# Side-chain changes in a minibinder against a YbaK domain protein

A phenylalanine on a β-strand marks the site examined on the target, a YbaK/aminoacyl-tRNA synthetase-associated domain-containing protein. Aliphatic side chains, serines and charged residues surround it.

Target sequence: MIMNIYQFLAEHSIEYERVDHPPVFTCEEAEQLVPPMPGTDTKNLLVRDKKGRRHFLVVLRYDTSVDLKSRARALGVSNLSFASSERLKKYLGIEPGAVSLLAIVNDIESAVEVILDADLWKARVLRCHPLVNTTTLAIRRSDIERLLRITGHRYTVLPVPKITRQDKEA

Starting 80-residue minibinder: MRNKFSGFPRLRRYSRFSQEQMGRRYRVEVFELANGDYYADVEGEPELATLIPGDEDPESQFEYHLSAFIQLNDEYFDRR

A model of the two together, with the target as the first chain:
């Protein structure tokens, strides 16, 4: 098990820019509290299929709304649900407020499948939390690809279906 | 009456708990459905209601659901 994300990054020559900031829980808070830095902010979700046998780390642009039913069809599963704090700990070794692409380094058995939003994947630099929500790292996309190969995770780039701006039924 | 399942005599409350995130407390009632899944109803917050797979611990699943919902729906919580 990898206990130190920074040791992992250093061992594999993955460069990053770092800013420290107050805890952020939403993208609006990140815009207000995170100092300017390069890259595109990410949203990270751990979801599961209906039987709880497959788990997907879905990585999105910060301004993306998610439709889990449409995502399930694209992945060929019957439906998707958010995982649980128990599954977050089991597979990624993290708490709900700290879900990040970088947590994939804790998935030693490569049990989690990685799904990358196509709009996000246009970015050359991604902003990720290093397993705490008080720090943000900016990492080149090419180094994220290398990280996923080092950890043995296959990834799929898919368009994320957009939910309309109306979040409630009218 | 806020509980839209209160008029269905075949549904039983499975559990009740509180969750606190970002300084706000949420009161959650969980009902067991006929197919073995759960339905979580949130007092005063109908948009937070959700289905929970029957193989999950409802409190653990709702904890992540709420965290993810807040992360995905900034405007909803900024106005509440």

All structures and binding outcomes were computed, and none was confirmed by experiment. Each mutant was made from, and compared with, the best design up to that point, called the reference. All changes were in the binder.

## 1. Pro53→Asp and Glu56→Phe

Both changes fell in one binder loop. Pro53 had rested against target Arg48 and Ser81. Glu56 had formed salt bridges with target Arg48 and Arg87 and a hydrogen bond to target Ser84, while lying near the like-charged target Glu86.

After these changes, the binder was predicted to hold the target far more loosely than the reference did, and neither was kept. No reliable bound structure emerged. Losing the carboxylate that paired with the arginines was a plausible cause, although removing proline could also have loosened the loop.

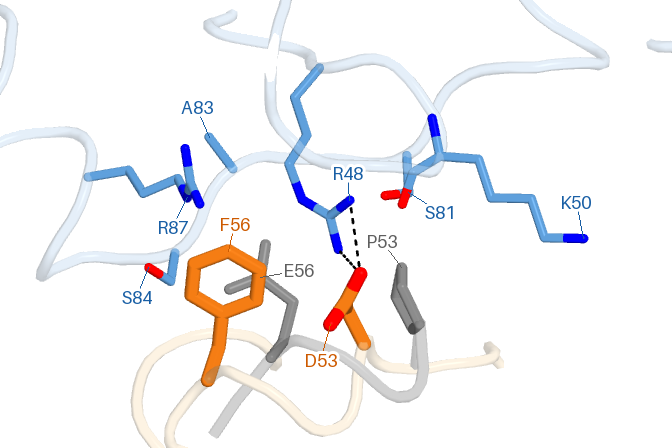
Pro53→Asp and Glu56→Phe near target Arg48, Ser81, Ser84 and Arg87, with old side chains gray, new ones orange and target residues blue. These views use one predicted model apiece and draw its polar contacts as dashes; the text goes by what most predictions agree on, which may be fewer bonds.

## 2. Glu63→Val

Glu63, in the binder's first helix, had hydrogen-bonded to target Ser85 and lain against target Pro96.

Introducing valine sharply lowered predicted binding, so glutamate stayed. The mutant could not be placed on the target with confidence. Valine cannot form that side-chain hydrogen bond, and its β-branched shape suits helices poorly, so either effect could have contributed.

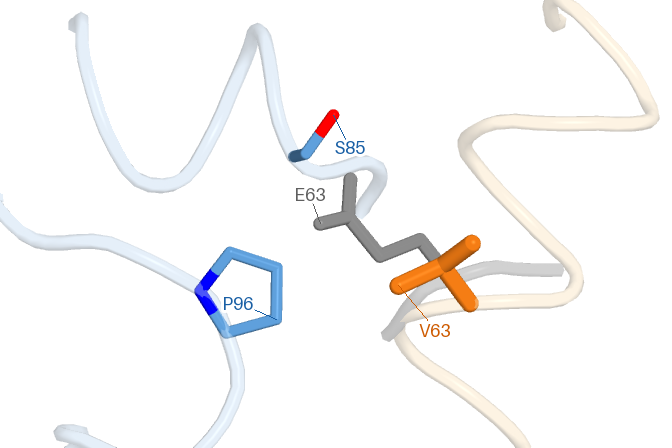
Glu63→Val beside target Ser85 and Pro96.

## 3. Asp78→Arg

Asp78, in the binder's second helix, had held its negative charge close to that of target Glu28.

With arginine there, binding was expected to stay about level with the reference, which remained in place. Arg78 lay against target Glu28 and formed a salt bridge with it. The pairing may have added little because water competes for charged groups at an interface edge.

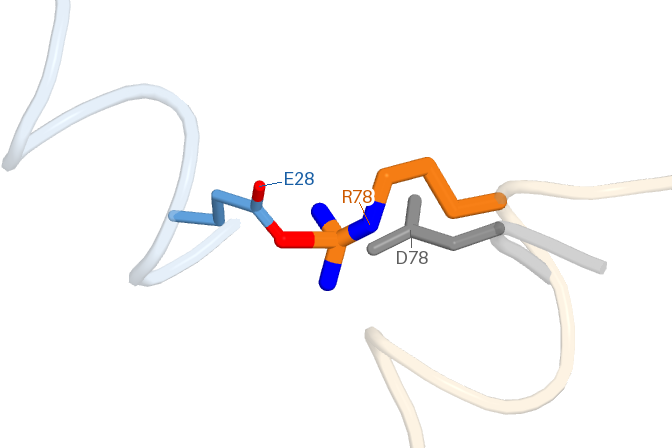
Asp78→Arg beside target Glu28.

## 4. Ser60→Glu

Ser60, in the binder's first helix, had shared a backbone-to-backbone hydrogen bond with target Ser85. Its hydroxyl had bonded to the backbone of target Ser85 and Glu86, and it had rested against the latter.

After Ser60→Glu, the modelled hold on the target was far looser than that of the reference, and the change was dropped. No dependable binding geometry was found. Glutamate was probably too long for a position so near the target's main chain.

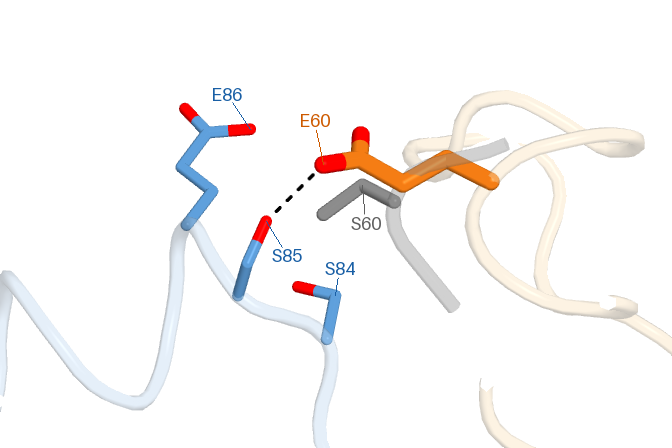
Ser60→Glu with target Ser84, Ser85 and Glu86.

## 5. Asp74→Pro

Asp74, in the binder's second helix, had contacted target Thr26 and hydrogen-bonded to the backbone of target Cys27 and Glu28.

Introducing proline left predicted binding essentially intact, and the reference was unchanged. Pro74 only grazed target Cys27, suggesting that the aspartate's hydrogen bonds had provided little net benefit.

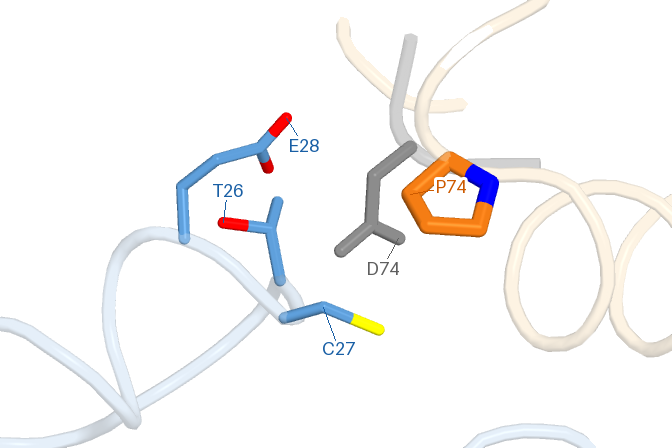
Asp74→Pro with target Thr26, Cys27 and Glu28.

## 6. Tyr64→His and Gln71→Ser

Both positions lay in the binder's first helix. Tyr64 had nestled among target Leu46, Phe82, Ala83, Ser84, Leu88, Pro96 and Val99, hydrogen-bonding to the Leu46 backbone. Gln71 had only brushed target Phe25, Lys43 and Asn44.

For this mutant, binding was expected to fall far below the reference, and both changes were discarded. Its position on the target was uncertain. Histidine, shorter and more polar, probably could neither fill the tyrosine's pocket nor reach its backbone partner, although Gln71→Ser may have shared responsibility.

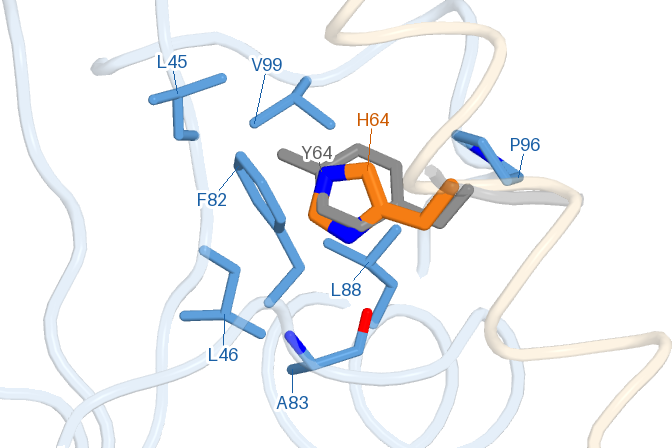
Tyr64→His among target Leu46, Phe82, Leu88, Pro96 and Val99.

## 7. Ser60→Gln

Glutamine replaced the binder serine that had hydrogen-bonded to the backbone of target Ser85 and Glu86.

After this change, the binder was predicted to grip the target much more loosely than the reference did, so serine was retained. No trustworthy complex was obtained. Because neutral glutamine fared like glutamate, added length or loss of the hydroxyl was a likelier explanation than charge.

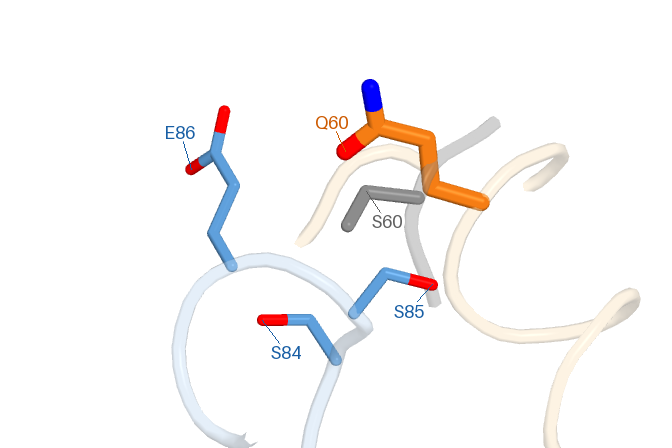
Ser60→Gln with target Ser84, Ser85 and Glu86.

## 8. Met22→Arg and Glu56→Arg

Arginine replaced two binder loop residues. Met22 had leaned on target Phe25, and Glu56 had paired with target Arg48 and Arg87.

Introducing the pair lowered predicted binding, and neither change was kept. The bound arrangement was unresolved. The target's arginines would be expected to repel Arg56, consistent with a preference for an acid here, but the effect of replacing Met22 could not be separated.

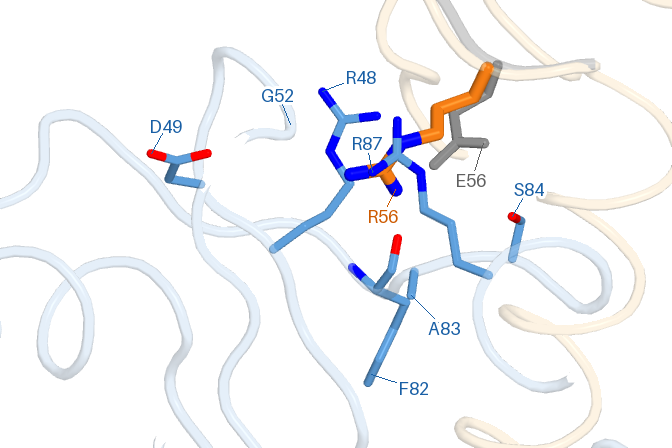
Glu56→Arg near target Arg48, Ser84 and Arg87, with the mutant laid onto the earlier design's pose.

## 9. Ser60→Tyr

Tyrosine replaced binder Ser60, which had fitted closely against the main chain of target Ser85 and Glu86.

Binding of this mutant was expected to decrease greatly relative to the reference, which again stood. No convincing placement emerged. Tyrosine has a hydroxyl, but at the far end of a bulky ring. All three replacements thus pointed to a space suited to a small residue.

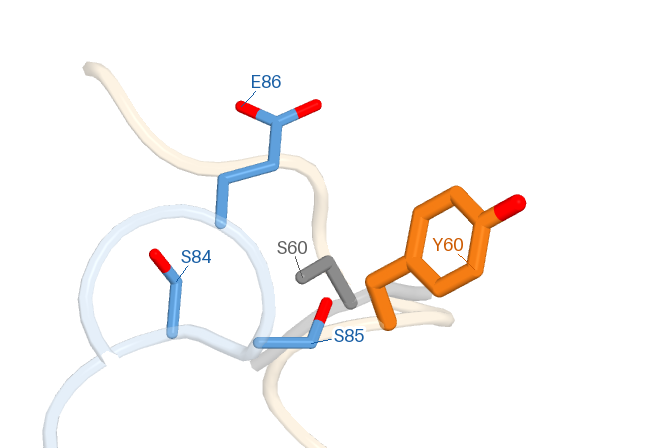
Ser60→Tyr with target Ser84, Ser85 and Glu86.

## 10. Gln61→Tyr

Gln61, in the binder's first helix, had hydrogen-bonded to the backbone of target Phe82 and touched target Ser84.

After Gln61→Tyr, the binder was predicted to hold the target more tightly, and this mutant became the reference. Tyr61 gave up the hydrogen bond and lay against target Phe82, while binder Pro53 lost contact with target Ser81. Covering the phenylalanine with an aromatic side chain apparently outweighed those losses.

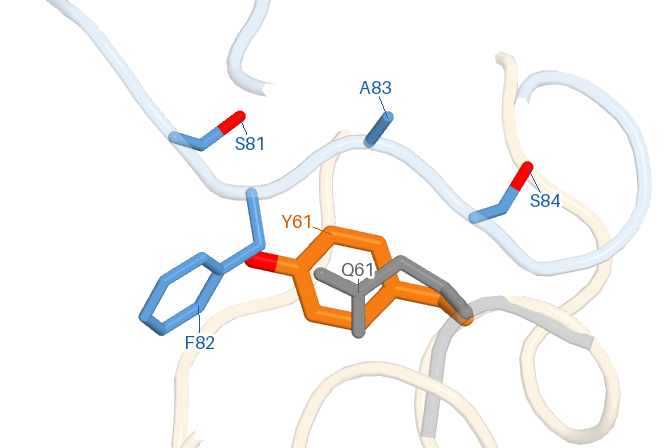
Gln61→Tyr with target Ser81, Phe82, Ala83 and Ser84.

## 11. Tyr64→Asn and Leu72→Tyr

Binder Tyr64 had filled the pocket around target Leu46, Phe82 and Pro96. Two helical turns along, Leu72 had covered target Leu45, Val66 and Phe82.

Introducing asparagine and tyrosine greatly lowered computed binding, and both were rejected. The mutant had no well-defined bound position. Small, polar asparagine probably left the pocket underfilled, while Tyr72 may have crowded a surface that suited leucine. Neither change was examined alone.

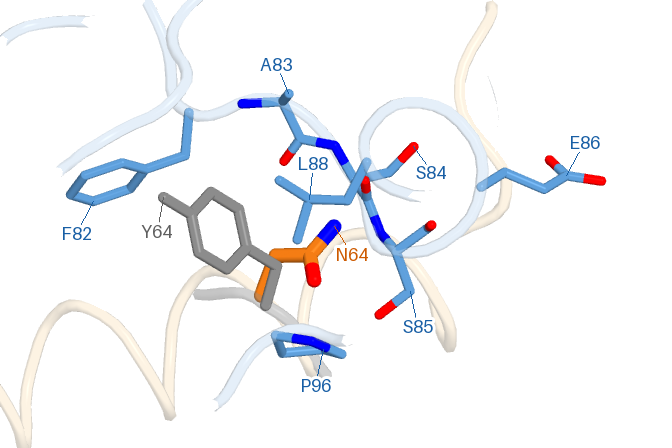
Tyr64→Asn near target Phe82, Leu88 and Pro96, with the mutant laid onto the earlier design's pose.

## 12. Tyr76→Asn

Tyr76, in the binder's second helix, had made no persistent contact with the target.

With asparagine there, binding was expected to decrease relative to the reference, so tyrosine stayed. Asn76 likewise lacked a steady partner, although binder Glu63 gained packing against target Ser85. The contacts did not explain the decline; the ring may have supported the binder's own fold.

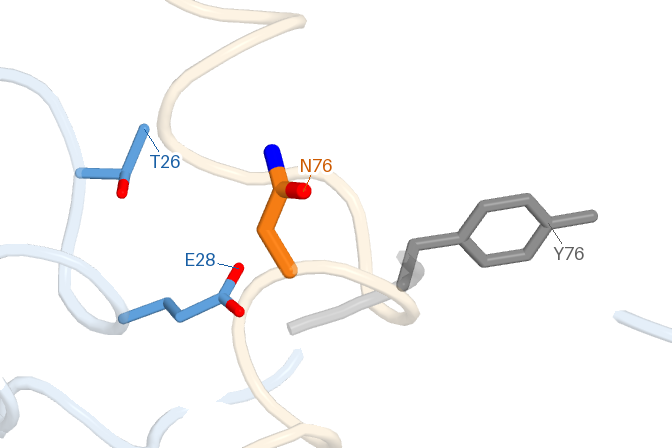
Tyr76→Asn with target Thr26 and Glu28, the old binder laid onto the new pose.

## 13. Ile70→Ala and Asp78→Arg

Ile70, in the binder's first helix, had only skimmed target Thr26, and binder Asp78 had sat near the like charge of target Glu28.

After both changes, the modelled hold on the target was tighter, and the pair entered the reference. Ala70 still only skimmed target Thr26, while Arg78 formed a salt bridge with target Glu28. Binder Gln71 gained a hydrogen bond to the backbone of target Asn44, and binder Asp74 lost its bond to target Cys27. Asp78→Arg alone had made little difference in an earlier background, so the gain may have involved the smaller alanine or the combination.

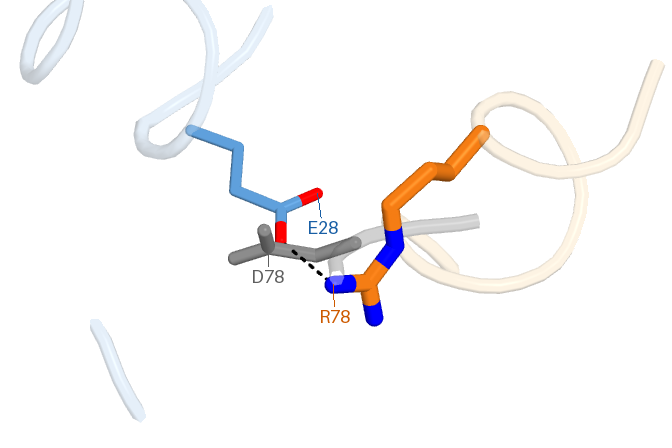
Asp78→Arg beside target Glu28, the old binder laid onto the new pose.

## 14. Ser60→Glu and Tyr64→Asn

Binder Ser60 had hydrogen-bonded to target Ser85 and Glu86, and binder Tyr64 had reached through its largely nonpolar pocket to the backbone of target Leu46.

Introducing these changes lowered predicted binding steeply, and the reference was retained. No reliable complex was modelled. As in earlier mutants carrying either change, crowding at position 60 and an underfilled pocket at position 64 were plausible causes.

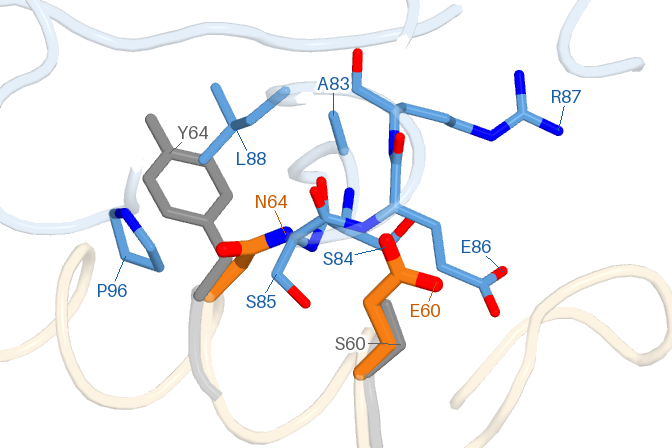
Ser60→Glu and Tyr64→Asn near target Ser85, Glu86, Leu88 and Pro96, with the mutant laid onto the earlier design's pose.

## 15. Tyr39→Val

Tyr39, on the binder's third strand, had no lasting contact with the target.

With valine in its place, binding was expected to increase relative to the reference, and the change was carried forward. Val39 made no steady contact either, leaving the gain unexplained by the interface. Valine favors β-strands and may have helped through the binder's fold.

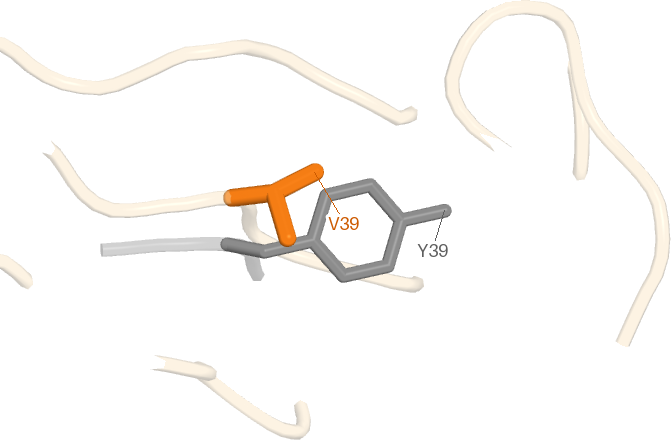
Tyr39→Val, with no target residue close enough to be drawn.

## 16. Gln21→Phe and Asp74→Pro

Gln21, on the binder's first strand, had lacked a consistent target partner. Binder Asp74 had touched target Thr26 and hydrogen-bonded to the backbone of target Glu28.

After these changes, the binder was predicted to hold the target more tightly than the reference did, and both were kept. Phe21 met target Phe25, and Pro74 rested against target Thr26 and Glu28. Binder Met22 and Gln71 gained contacts with target Glu29 and Leu45, respectively. The aromatic pairing was a plausible contributor, since Asp74→Pro alone had earlier been neutral, but Gln21→Phe was never isolated.

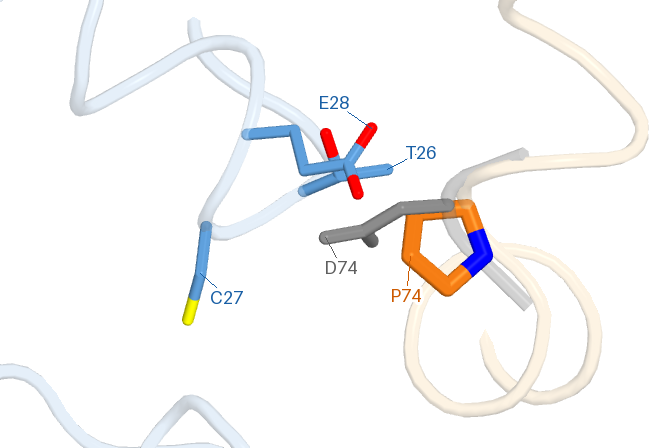
Asp74→Pro beside target Thr26, Cys27 and Glu28.

## The final design and the target's preferences

Mutant 16 was the best design overall, with far better predicted binding than the start. It carried Gln21→Phe, Tyr39→Val, Gln61→Tyr, Ile70→Ala, Asp74→Pro and Asp78→Arg.

Final sequence: MRNKFSGFPRLRRYSRFSQEFMGRRYRVEVFELANGDYVADVEGEPELATLIPGDEDPESYFEYHLSAFAQLNPEYFRRR

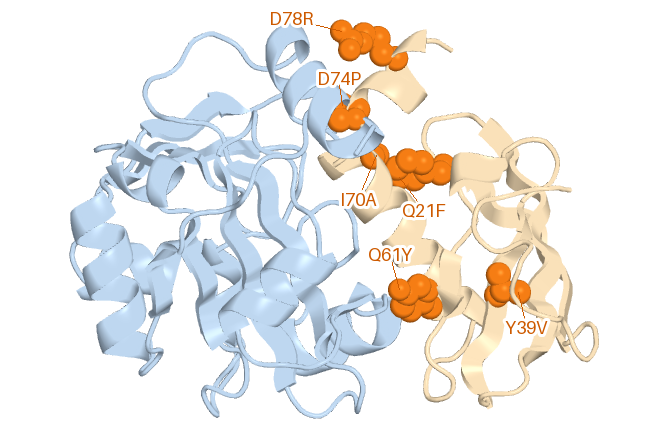
The final complex, with the target pale blue, the binder pale orange and side chains that differ from the start shown as orange spheres.

The predictions favored a binder helix that covered target Phe82 and its neighbors with aromatic and aliphatic side chains: Tyr61, Tyr64, Ala68 and Leu72. Tyr64 combined pocket filling with a hydrogen bond to the backbone of target Leu46. On the same helix, they favored a small serine at position 60 against the target's main chain and glutamate at position 63 beside target Ser85.

Around that core, the best model paired acidic binder residues Asp55 and Glu56 with target Arg48 and Arg87. It also placed binder Phe21 and Met22 on target Phe25, and binder Pro74 and Arg78 against target Glu28, although the changes in this region improved predictions only in pairs. Away from direct contact, binder Val39 and Tyr76 were preferred.

The predictions argued most directly against larger residues at binder position 60 and valine at position 63. On the evidence of paired changes, they also disfavored smaller polar replacements for Tyr64 and loss of the acid at position 56.